# Reading an antibody interface with a HicB antitoxin, edit by edit

The target is a type II toxin-antitoxin system HicB family antitoxin from a Thermoleophilaceae bacterium, possibly one domain of it: MTYTAVITAGDDGWFCAQVPEVPGAISQGRTLGEARVNVEEALRLALEWRIAEGETPPEPVGVTVSQVTVTSS

The starting binder is an antibody Fv: VH: EVQLVESGGGLVQPGGSLRLSCAASGFTFSGSYMHWVRQAPGKGLEWVASIRVSKGRTYYADSVKGRFTISADTSKNTAYLQMNSLRAEDTAVYYCARDVKDDDDSPVLGLGYWGQGTLVTVSS VL: DIQMTQSPSSLSASVGDRVTITCRASQDISTFLAWYQQKPGKAPKLLIYSAFMLQSGVPSRFSGSRSGTDFTLTISSLQPEDFATYYCQQTVSFRGSGTFGQGTKVEIK

Co-folded model of the target and the binder:
């Protein structure tokens, strides 16, 4: 199964990665590549945790990226 | 603000029973995951039991399985630890704790909120 | 069971020293690792969650790092209030006796 990871640069030079479809699939890294590897690991463990809790893991349903513009004043 | 207050500790003889309470406030108790962690005098931290309150799902350390029961009463915002067949090695300060995340649908990130602890002494 | 091996068990340091404490997990736990500080007579205090993330109100001299299953807590410049015992915790599962490391006592030299 393939899920969508969203990776954003934070202040202090850290990258935050998360899989919006799966709660708990969130991680960080000093580089974009590190954050991606770490979130893949977190995703696997979060899915395993959910199965151990007796739940059906969320199916990947896709992520839509849109640009939204906000004007000041 | 999040507050956790333990009570019910005391002196009990081996083989006895004791019920601990963890009164919670400042968050949605019915949607939380509550934990008990103990610390024997001069020793490290040991996880004891957990409850996913919304589903009543419970987990126990092997050292307490069959003797301890964790429960929750959402009408009182209180978690309980019923301790039966107590042994000298159960002597410890018992803490209740909650994760930094205010949810119960993912693994623990870190226990951000702790009560003050309540002492249980098991001695003849 | 996931075993957490914490080292050293104790250390002596002076104010201003750089202090490092390590925990090794017996299997992959990703970044599901927390660090705690505990002073005598007090409840533990969360310092770091998710291996890297500083809890609110924790000074920036505390940091966490990871290499595979090896995790490190670093205090960049030790302060008088940092003399305490530190614990790591794997947070993937609450099963088994290996949830917390055994602790590291940091004492004043």

The site spans a helical stretch of the target from Asn38 to Glu53, neighbouring loops, and strand residues including Ile26 to Gln28. Numbering runs sequentially along each chain, without an antibody numbering scheme. The structures and binding effects here may be plausible, but all are computed, not measured.

Each variant is built on the working design, the best so far, and its edits carry forward only if it improves on that design.

## 1. Light-chain Phe32

Light-chain Phe32 rests against target Ala42 and Leu45. True or false: proline in its place weakens predicted binding? False; it is roughly equal. Proline still reaches Leu45, suggesting that the aromatic ring is dispensable here.

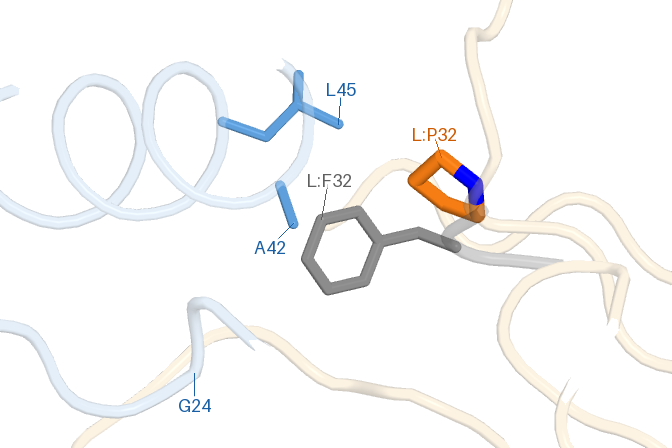
Proline in place of light-chain Phe32, with the old side chain gray, the new one orange, and target Gly24, Ala42 and Leu45 blue. These views use one predicted model apiece and draw its polar contacts as dashes; the text counts only contacts that most of the models share.

## 2. Light-chain Phe94

Light-chain Phe94, in CDR-L3, has no steady target contact. Gain, loss or no change from tryptophan in its place? A predicted gain, and this becomes the working design. Tryptophan meets target Ala52, probably because its larger ring spans a gap. Heavy-chain Asp105 also gains a salt bridge to target Arg50.

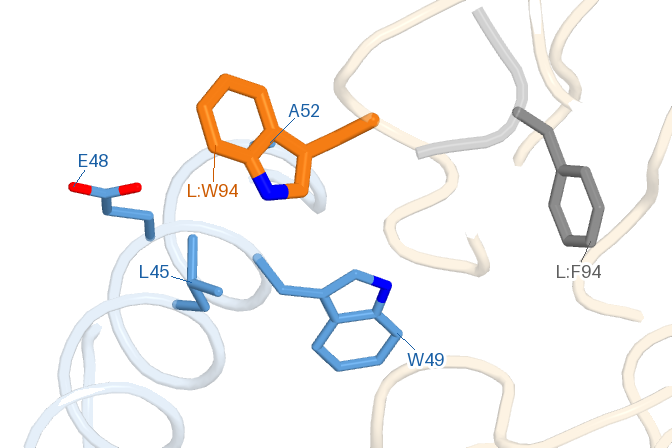
Tryptophan in place of light-chain Phe94 near target Leu45, Glu48, Trp49 and Ala52, with the old binder overlaid on the new pose.

## 3. Heavy-chain Asp105 and Ser106

Heavy-chain Asp105 makes a backbone hydrogen bond and a salt bridge with target Arg50 but lies near the like-charged Glu55; heavy-chain Ser106 touches target Pro23. So if we put asparagine in place of Asp105 and threonine in place of Ser106, does predicted binding go down? Yes, it drops. No reliable pose emerges, so contacts cannot explain why.

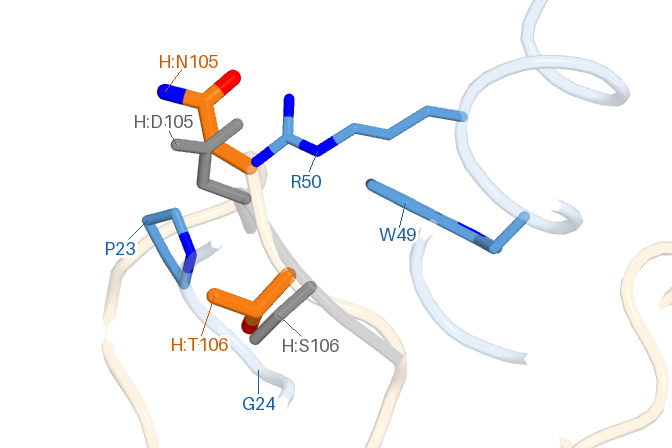
Asparagine and threonine in place of heavy-chain Asp105 and Ser106, near target Pro23, Gly24, Trp49 and Arg50.

## 4. Light-chain Thr31

Light-chain Thr31 hydrogen-bonds to target Ser27 and leans on Asn38. Is serine in its place expected to increase affinity? No; a decrease is expected. The hydrogen bond survives, but the Asn38 contact goes, as do some polar contacts elsewhere. Threonine's methyl group probably helps seat the loop.

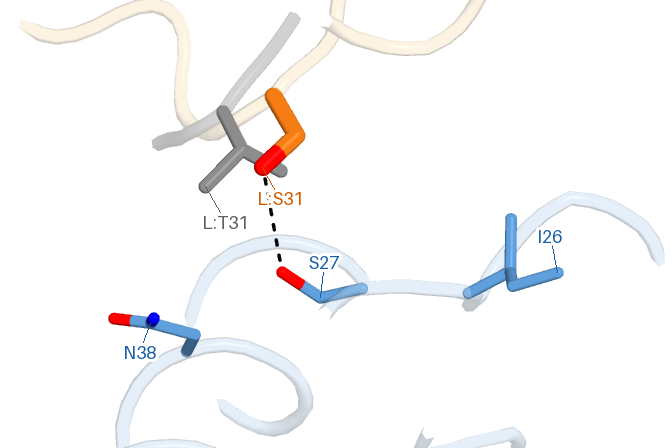
Serine in place of light-chain Thr31, near target Ile26, Ser27 and Asn38.

## 5. Heavy-chain Tyr33 and light-chain Trp94

Heavy-chain Tyr33 touches and hydrogen-bonds to target Glu53, while light-chain Trp94 meets target Ala52. True or false: lysine in place of each loosens modelled binding? True, and by a lot. The pose is uncertain, but positive charge may be a poor substitute for two aromatic surfaces, even near glutamates.

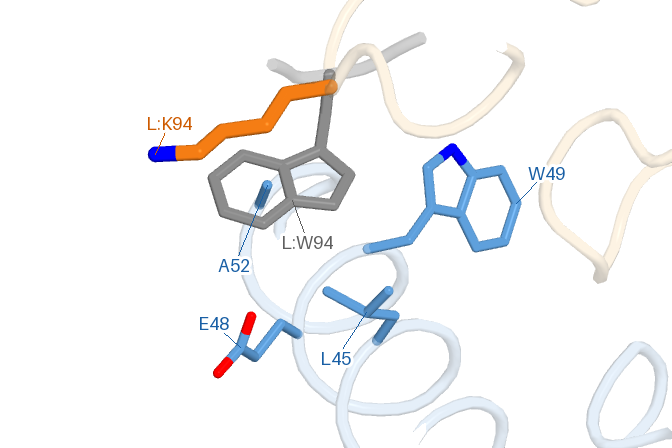
Lysine in place of light-chain Trp94, near target Leu45, Glu48, Trp49 and Ala52.

## 6. Heavy-chain Arg52 and Tyr59

Heavy-chain Arg52 forms salt bridges with target Glu53 and Glu55, though it sits near Arg50; heavy-chain Tyr59 touches and hydrogen-bonds to the same Glu53. Gain, loss or no change from tryptophan in place of Arg52 and glutamate in place of Tyr59? A predicted loss, with no dependable pose. Removing a positive charge and adding a negative one plausibly clashes with this acidic patch.

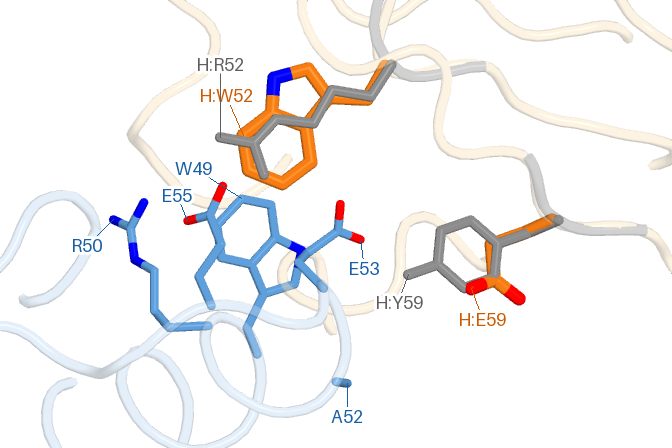
Tryptophan and glutamate in place of heavy-chain Arg52 and Tyr59, overlaid on the earlier pose near target Trp49, Arg50, Glu53 and Glu55.

## 7. Heavy-chain Lys55 and Asp105, light-chain Asp28 and Ser93

Heavy-chain Lys55 pairs with target Glu55, and heavy-chain Asp105 with target Arg50. Light-chain Asp28 pairs with target Arg44 but lies near Glu41; light-chain Ser93 has no steady contact. If we put arginine in place of Lys55, asparagine in place of both aspartates and isoleucine in place of Ser93, does predicted binding fall? No, it rises greatly, giving a new working design.

Heavy-chain Arg55 keeps the salt bridge and also lies against target Glu55, while heavy-chain Asn105 keeps the backbone bond to target Arg50. Light-chain Asn28 hydrogen-bonds to target Glu41, and light-chain Ile93 finds no steady partner. Relieving repulsion from two glutamates may outweigh two lost salt bridges, but no single edit can take the credit.

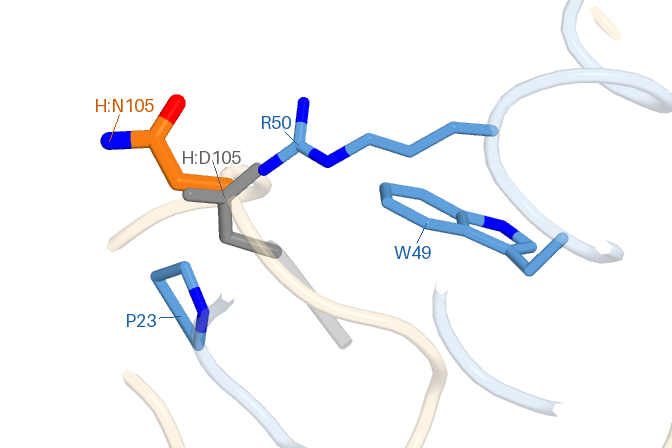
Asparagine in place of heavy-chain Asp105, near target Pro23, Trp49 and Arg50.

## 8. Light-chain Arg95

Light-chain Arg95 forms a salt bridge with target Glu48. Is glycine in its place expected to raise affinity? No; a large decrease is expected. Glycine makes no steady contact, and heavy-chain Tyr33 and Arg52 lose interactions with target Trp49. The charge pair likely anchors the binder, and glycine may also loosen the loop.

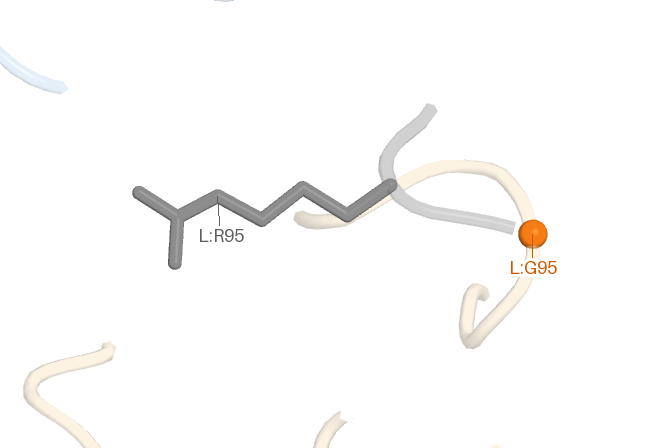
Glycine in place of light-chain Arg95, with the old binder overlaid on the new pose and no target residue close enough to draw.

## 9. Light-chain Asn28 and Arg95

Light-chain Asn28 touches and hydrogen-bonds to target Glu41, and light-chain Arg95 pairs with target Glu48. True or false: serine in place of Asn28 with isoleucine in place of Arg95 weakens predicted binding? True. Serine keeps only the hydrogen bond, isoleucine has no steady contact, and light-chain Trp94 lets go of target Glu48. The missing salt bridge again seems a likely contributor.

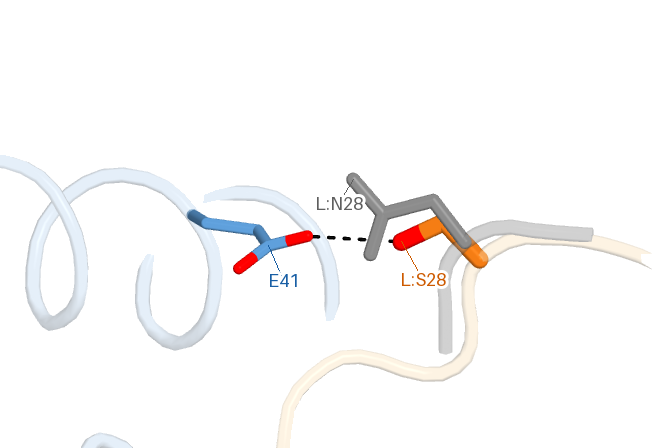
Serine in place of light-chain Asn28, near target Glu41.

## 10. Heavy-chain Asn105 and light-chain Ser30

Heavy-chain Asn105 has its backbone bond to target Arg50. Light-chain Ser30 nestles against target Glu41 and Ala42, hydrogen-bonding to the latter's backbone. Gain, loss or no change from glutamine in place of Asn105 and lysine in place of Ser30? A computed loss. Glutamine keeps its bond, but lysine gives up Ala42 and lies along target Glu41 and Leu45 without a salt bridge. That spot may suit a small side chain better.

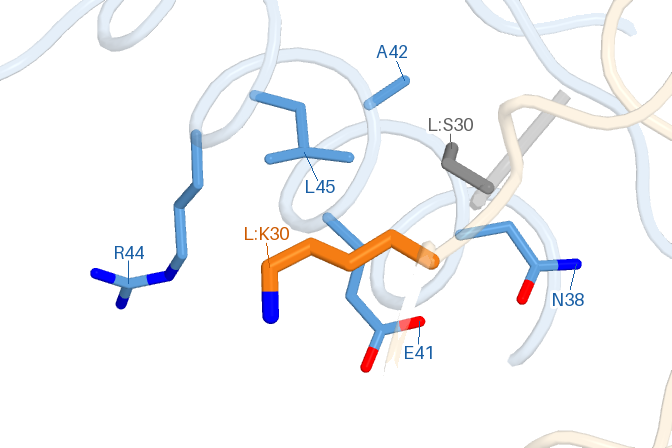
Lysine in place of light-chain Ser30, near target Asn38, Glu41, Ala42, Arg44 and Leu45.

## 11. Heavy-chain Ser106

Heavy-chain Ser106 touches target Pro23. So with threonine alone in its place, does predicted binding go down? No, it holds steady. Threonine keeps the contact, so there seems to be room for its methyl group. Both edits of variant 3 have now appeared without a drop in other settings, so context appears to matter.

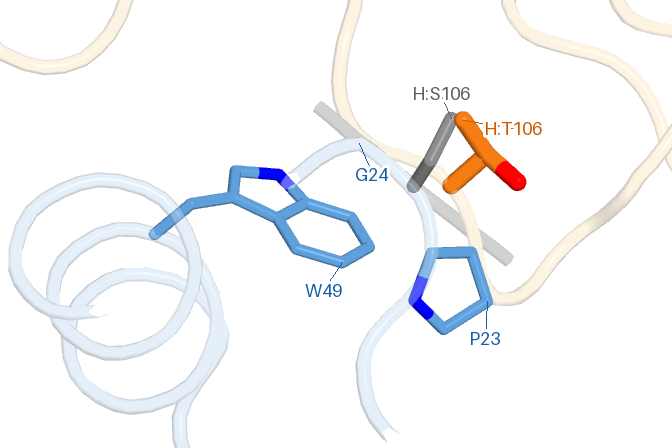
Threonine in place of heavy-chain Ser106, near target Pro23, Gly24 and Trp49.

## 12. Heavy-chain Tyr59 and light-chain Arg95

Heavy-chain Tyr59 hydrogen-bonds to target Glu53, and light-chain Arg95 pairs with target Glu48. Is tryptophan in place of Tyr59, with serine in place of Arg95, expected to increase affinity? No; a steep decrease is expected. The pose is unreliable, but altering the partners of two glutamates at once is a plausible cause.

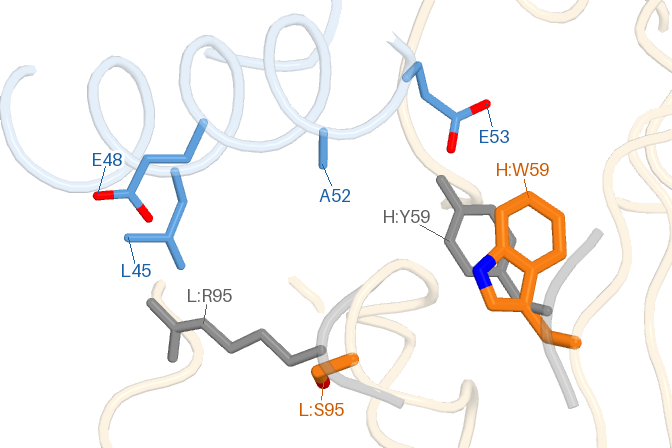
Tryptophan in place of heavy-chain Tyr59 and serine in place of light-chain Arg95, near target Leu45, Glu48, Ala52 and Glu53.

## 13. Heavy-chain Pro107

Heavy-chain Pro107 sits against target Ala46 and Trp49. True or false: leucine in its place weakens modelled binding? True, markedly. Leucine touches both residues, so its own contacts do not explain the drop. Others fall away, including that of heavy-chain Ser106 with target Pro23, suggesting that proline holds CDR-H3 in shape.

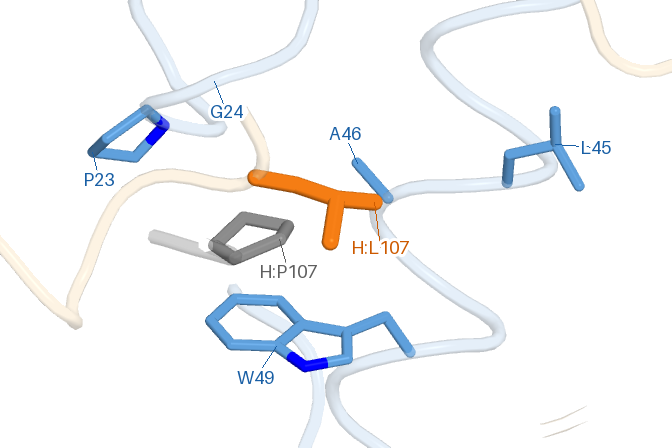
Leucine in place of heavy-chain Pro107, near target Pro23, Gly24, Leu45, Ala46 and Trp49.

## 14. Heavy-chain Lys101

Heavy-chain Lys101 only grazes target Pro23. Gain, loss or no change from phenylalanine in its place? Essentially no predicted change. The ring makes no steady contact, so this position probably contributes little directly.

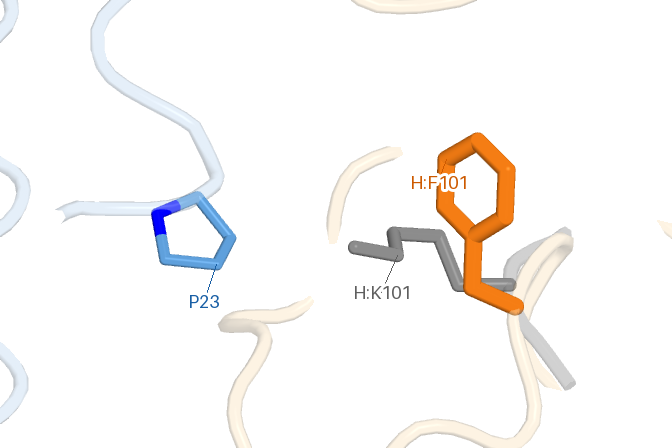
Phenylalanine in place of heavy-chain Lys101, near target Pro23.

## 15. Heavy-chain Arg52 and Pro107

Heavy-chain Arg52 lies against target Trp49 and bridges Glu53 and Glu55; heavy-chain Pro107 touches target Ala46 and Trp49. If we put phenylalanine in place of Arg52 and isoleucine in place of Pro107, does predicted binding drop? Yes, sharply. The pose shifts, phenylalanine has no steady contact, and isoleucine meets target Gly24 instead. Lost charge pairing and altered loop shape could both contribute.

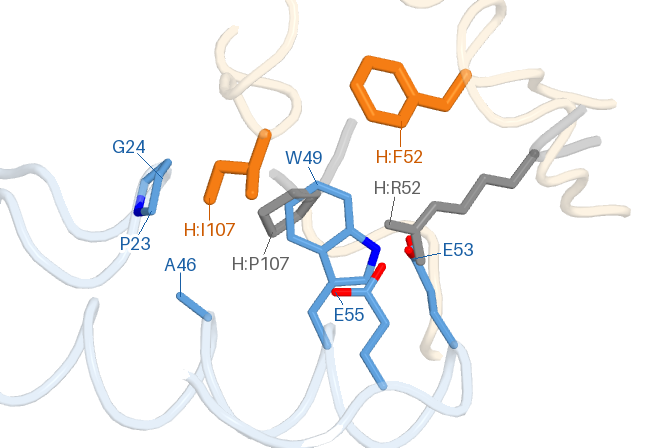
Phenylalanine and isoleucine in place of heavy-chain Arg52 and Pro107, near target Gly24, Ala46, Trp49, Glu53 and Glu55.

## 16. Heavy-chain Arg57 and Val108

Heavy-chain Arg57 touches target Glu53 and hydrogen-bonds to its backbone; heavy-chain Val108 has no steady contact. Is serine in place of Arg57, with proline in place of Val108, expected to increase affinity? Yes, and this becomes the working design. Serine hydrogen-bonds to target Glu53, heavy-chain Arg52 settles against that glutamate, and proline brushes target Trp49. Less crowding or a stiffer CDR-H3 might explain the gain.

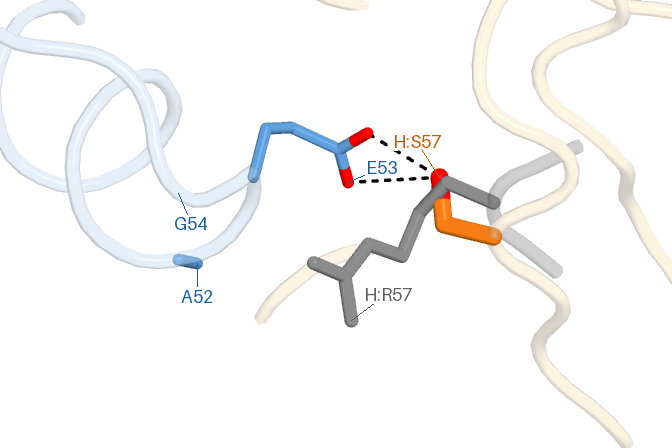
Serine in place of heavy-chain Arg57, near target Ala52, Glu53 and Gly54.

## 17. Heavy-chain Arg52, Asn105 and Leu109, light-chain Arg95

On the heavy chain, Arg52 engages target Trp49, Glu53 and Glu55, Asn105 touches target Pro23 and hydrogen-bonds to Arg50, and Leu109 skims target Gly24. Light-chain Arg95 pairs with target Glu48. True or false: valine in place of both Arg52 and Leu109, aspartate in place of Asn105 and tyrosine in place of Arg95 weaken predicted binding? True, severely.

Heavy-chain Val52 retains only target Glu53, heavy-chain Asp105 only target Pro23, and heavy-chain Val109 nothing steady. Light-chain Tyr95 touches target Leu45 and hydrogen-bonds to Glu48, which probably cannot make up for the lost salt bridges.

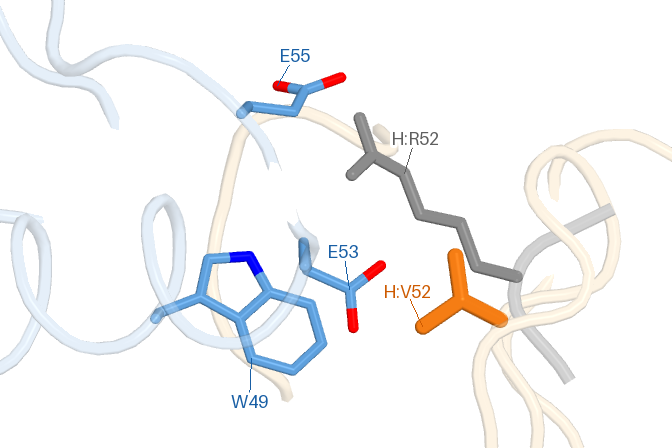
Valine in place of heavy-chain Arg52, near target Trp49, Glu53 and Glu55.

## What this target wants

The best design overall is variant 16, predicted to bind far better than the start, with a confidently modelled interface: VH: EVQLVESGGGLVQPGGSLRLSCAASGFTFSGSYMHWVRQAPGKGLEWVASIRVSRGSTYYADSVKGRFTISADTSKNTAYLQMNSLRAEDTAVYYCARDVKDDDNSPPLGLGYWGQGTLVTVSS VL: DIQMTQSPSSLSASVGDRVTITCRASQNISTFLAWYQQKPGKAPKLLIYSAFMLQSGVPSRFSGSRSGTDFTLTISSLQPEDFATYYCQQTVIWRGSGTFGQGTKVEIK

It carries heavy-chain Arg55, Ser57, Asn105 and Pro108, and light-chain Asn28, Ile93 and Trp94.

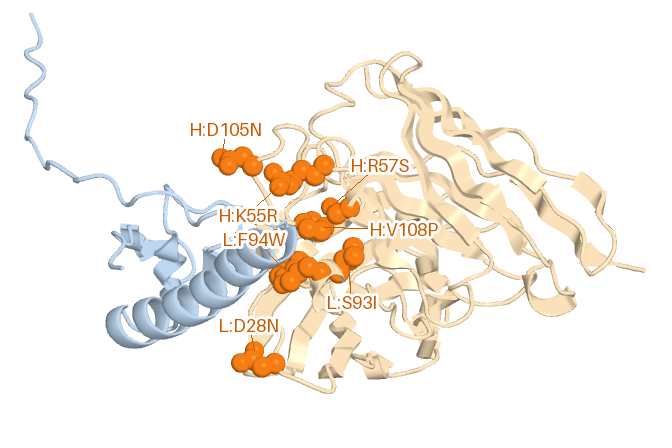
The final complex, with the target pale blue, the binder pale orange, and side chains that differ from the start as orange spheres.

The predictions favor arginines facing the target's glutamates: light-chain Arg95 at Glu48, heavy-chain Arg52 at Glu53 and Glu55, and heavy-chain Arg55 at Glu55. Around them they favor neutral hydrogen-bonding groups, with heavy-chain Tyr33, Ser57 and Tyr59 at target Glu53, heavy-chain Asn105 at target Arg50, and light-chain Asn28 at target Glu41.

Along the target helix, they favor a broad ring at light-chain 94, covering Leu45 to Ala52, and proline at heavy-chain 107, against Trp49. Small hydroxyl-bearing side chains suit light-chain 30 and 31, with threonine preferred at 31. Light-chain 32 and heavy-chain 101 and 106 look more forgiving.

The predictions argue against replacing light-chain Arg95 or heavy-chain Arg52, swapping heavy-chain Pro107 for a branched side chain, or placing acids beside the target's glutamates. They also caution against trading a close-fitting side chain for lysine simply because a glutamate is nearby.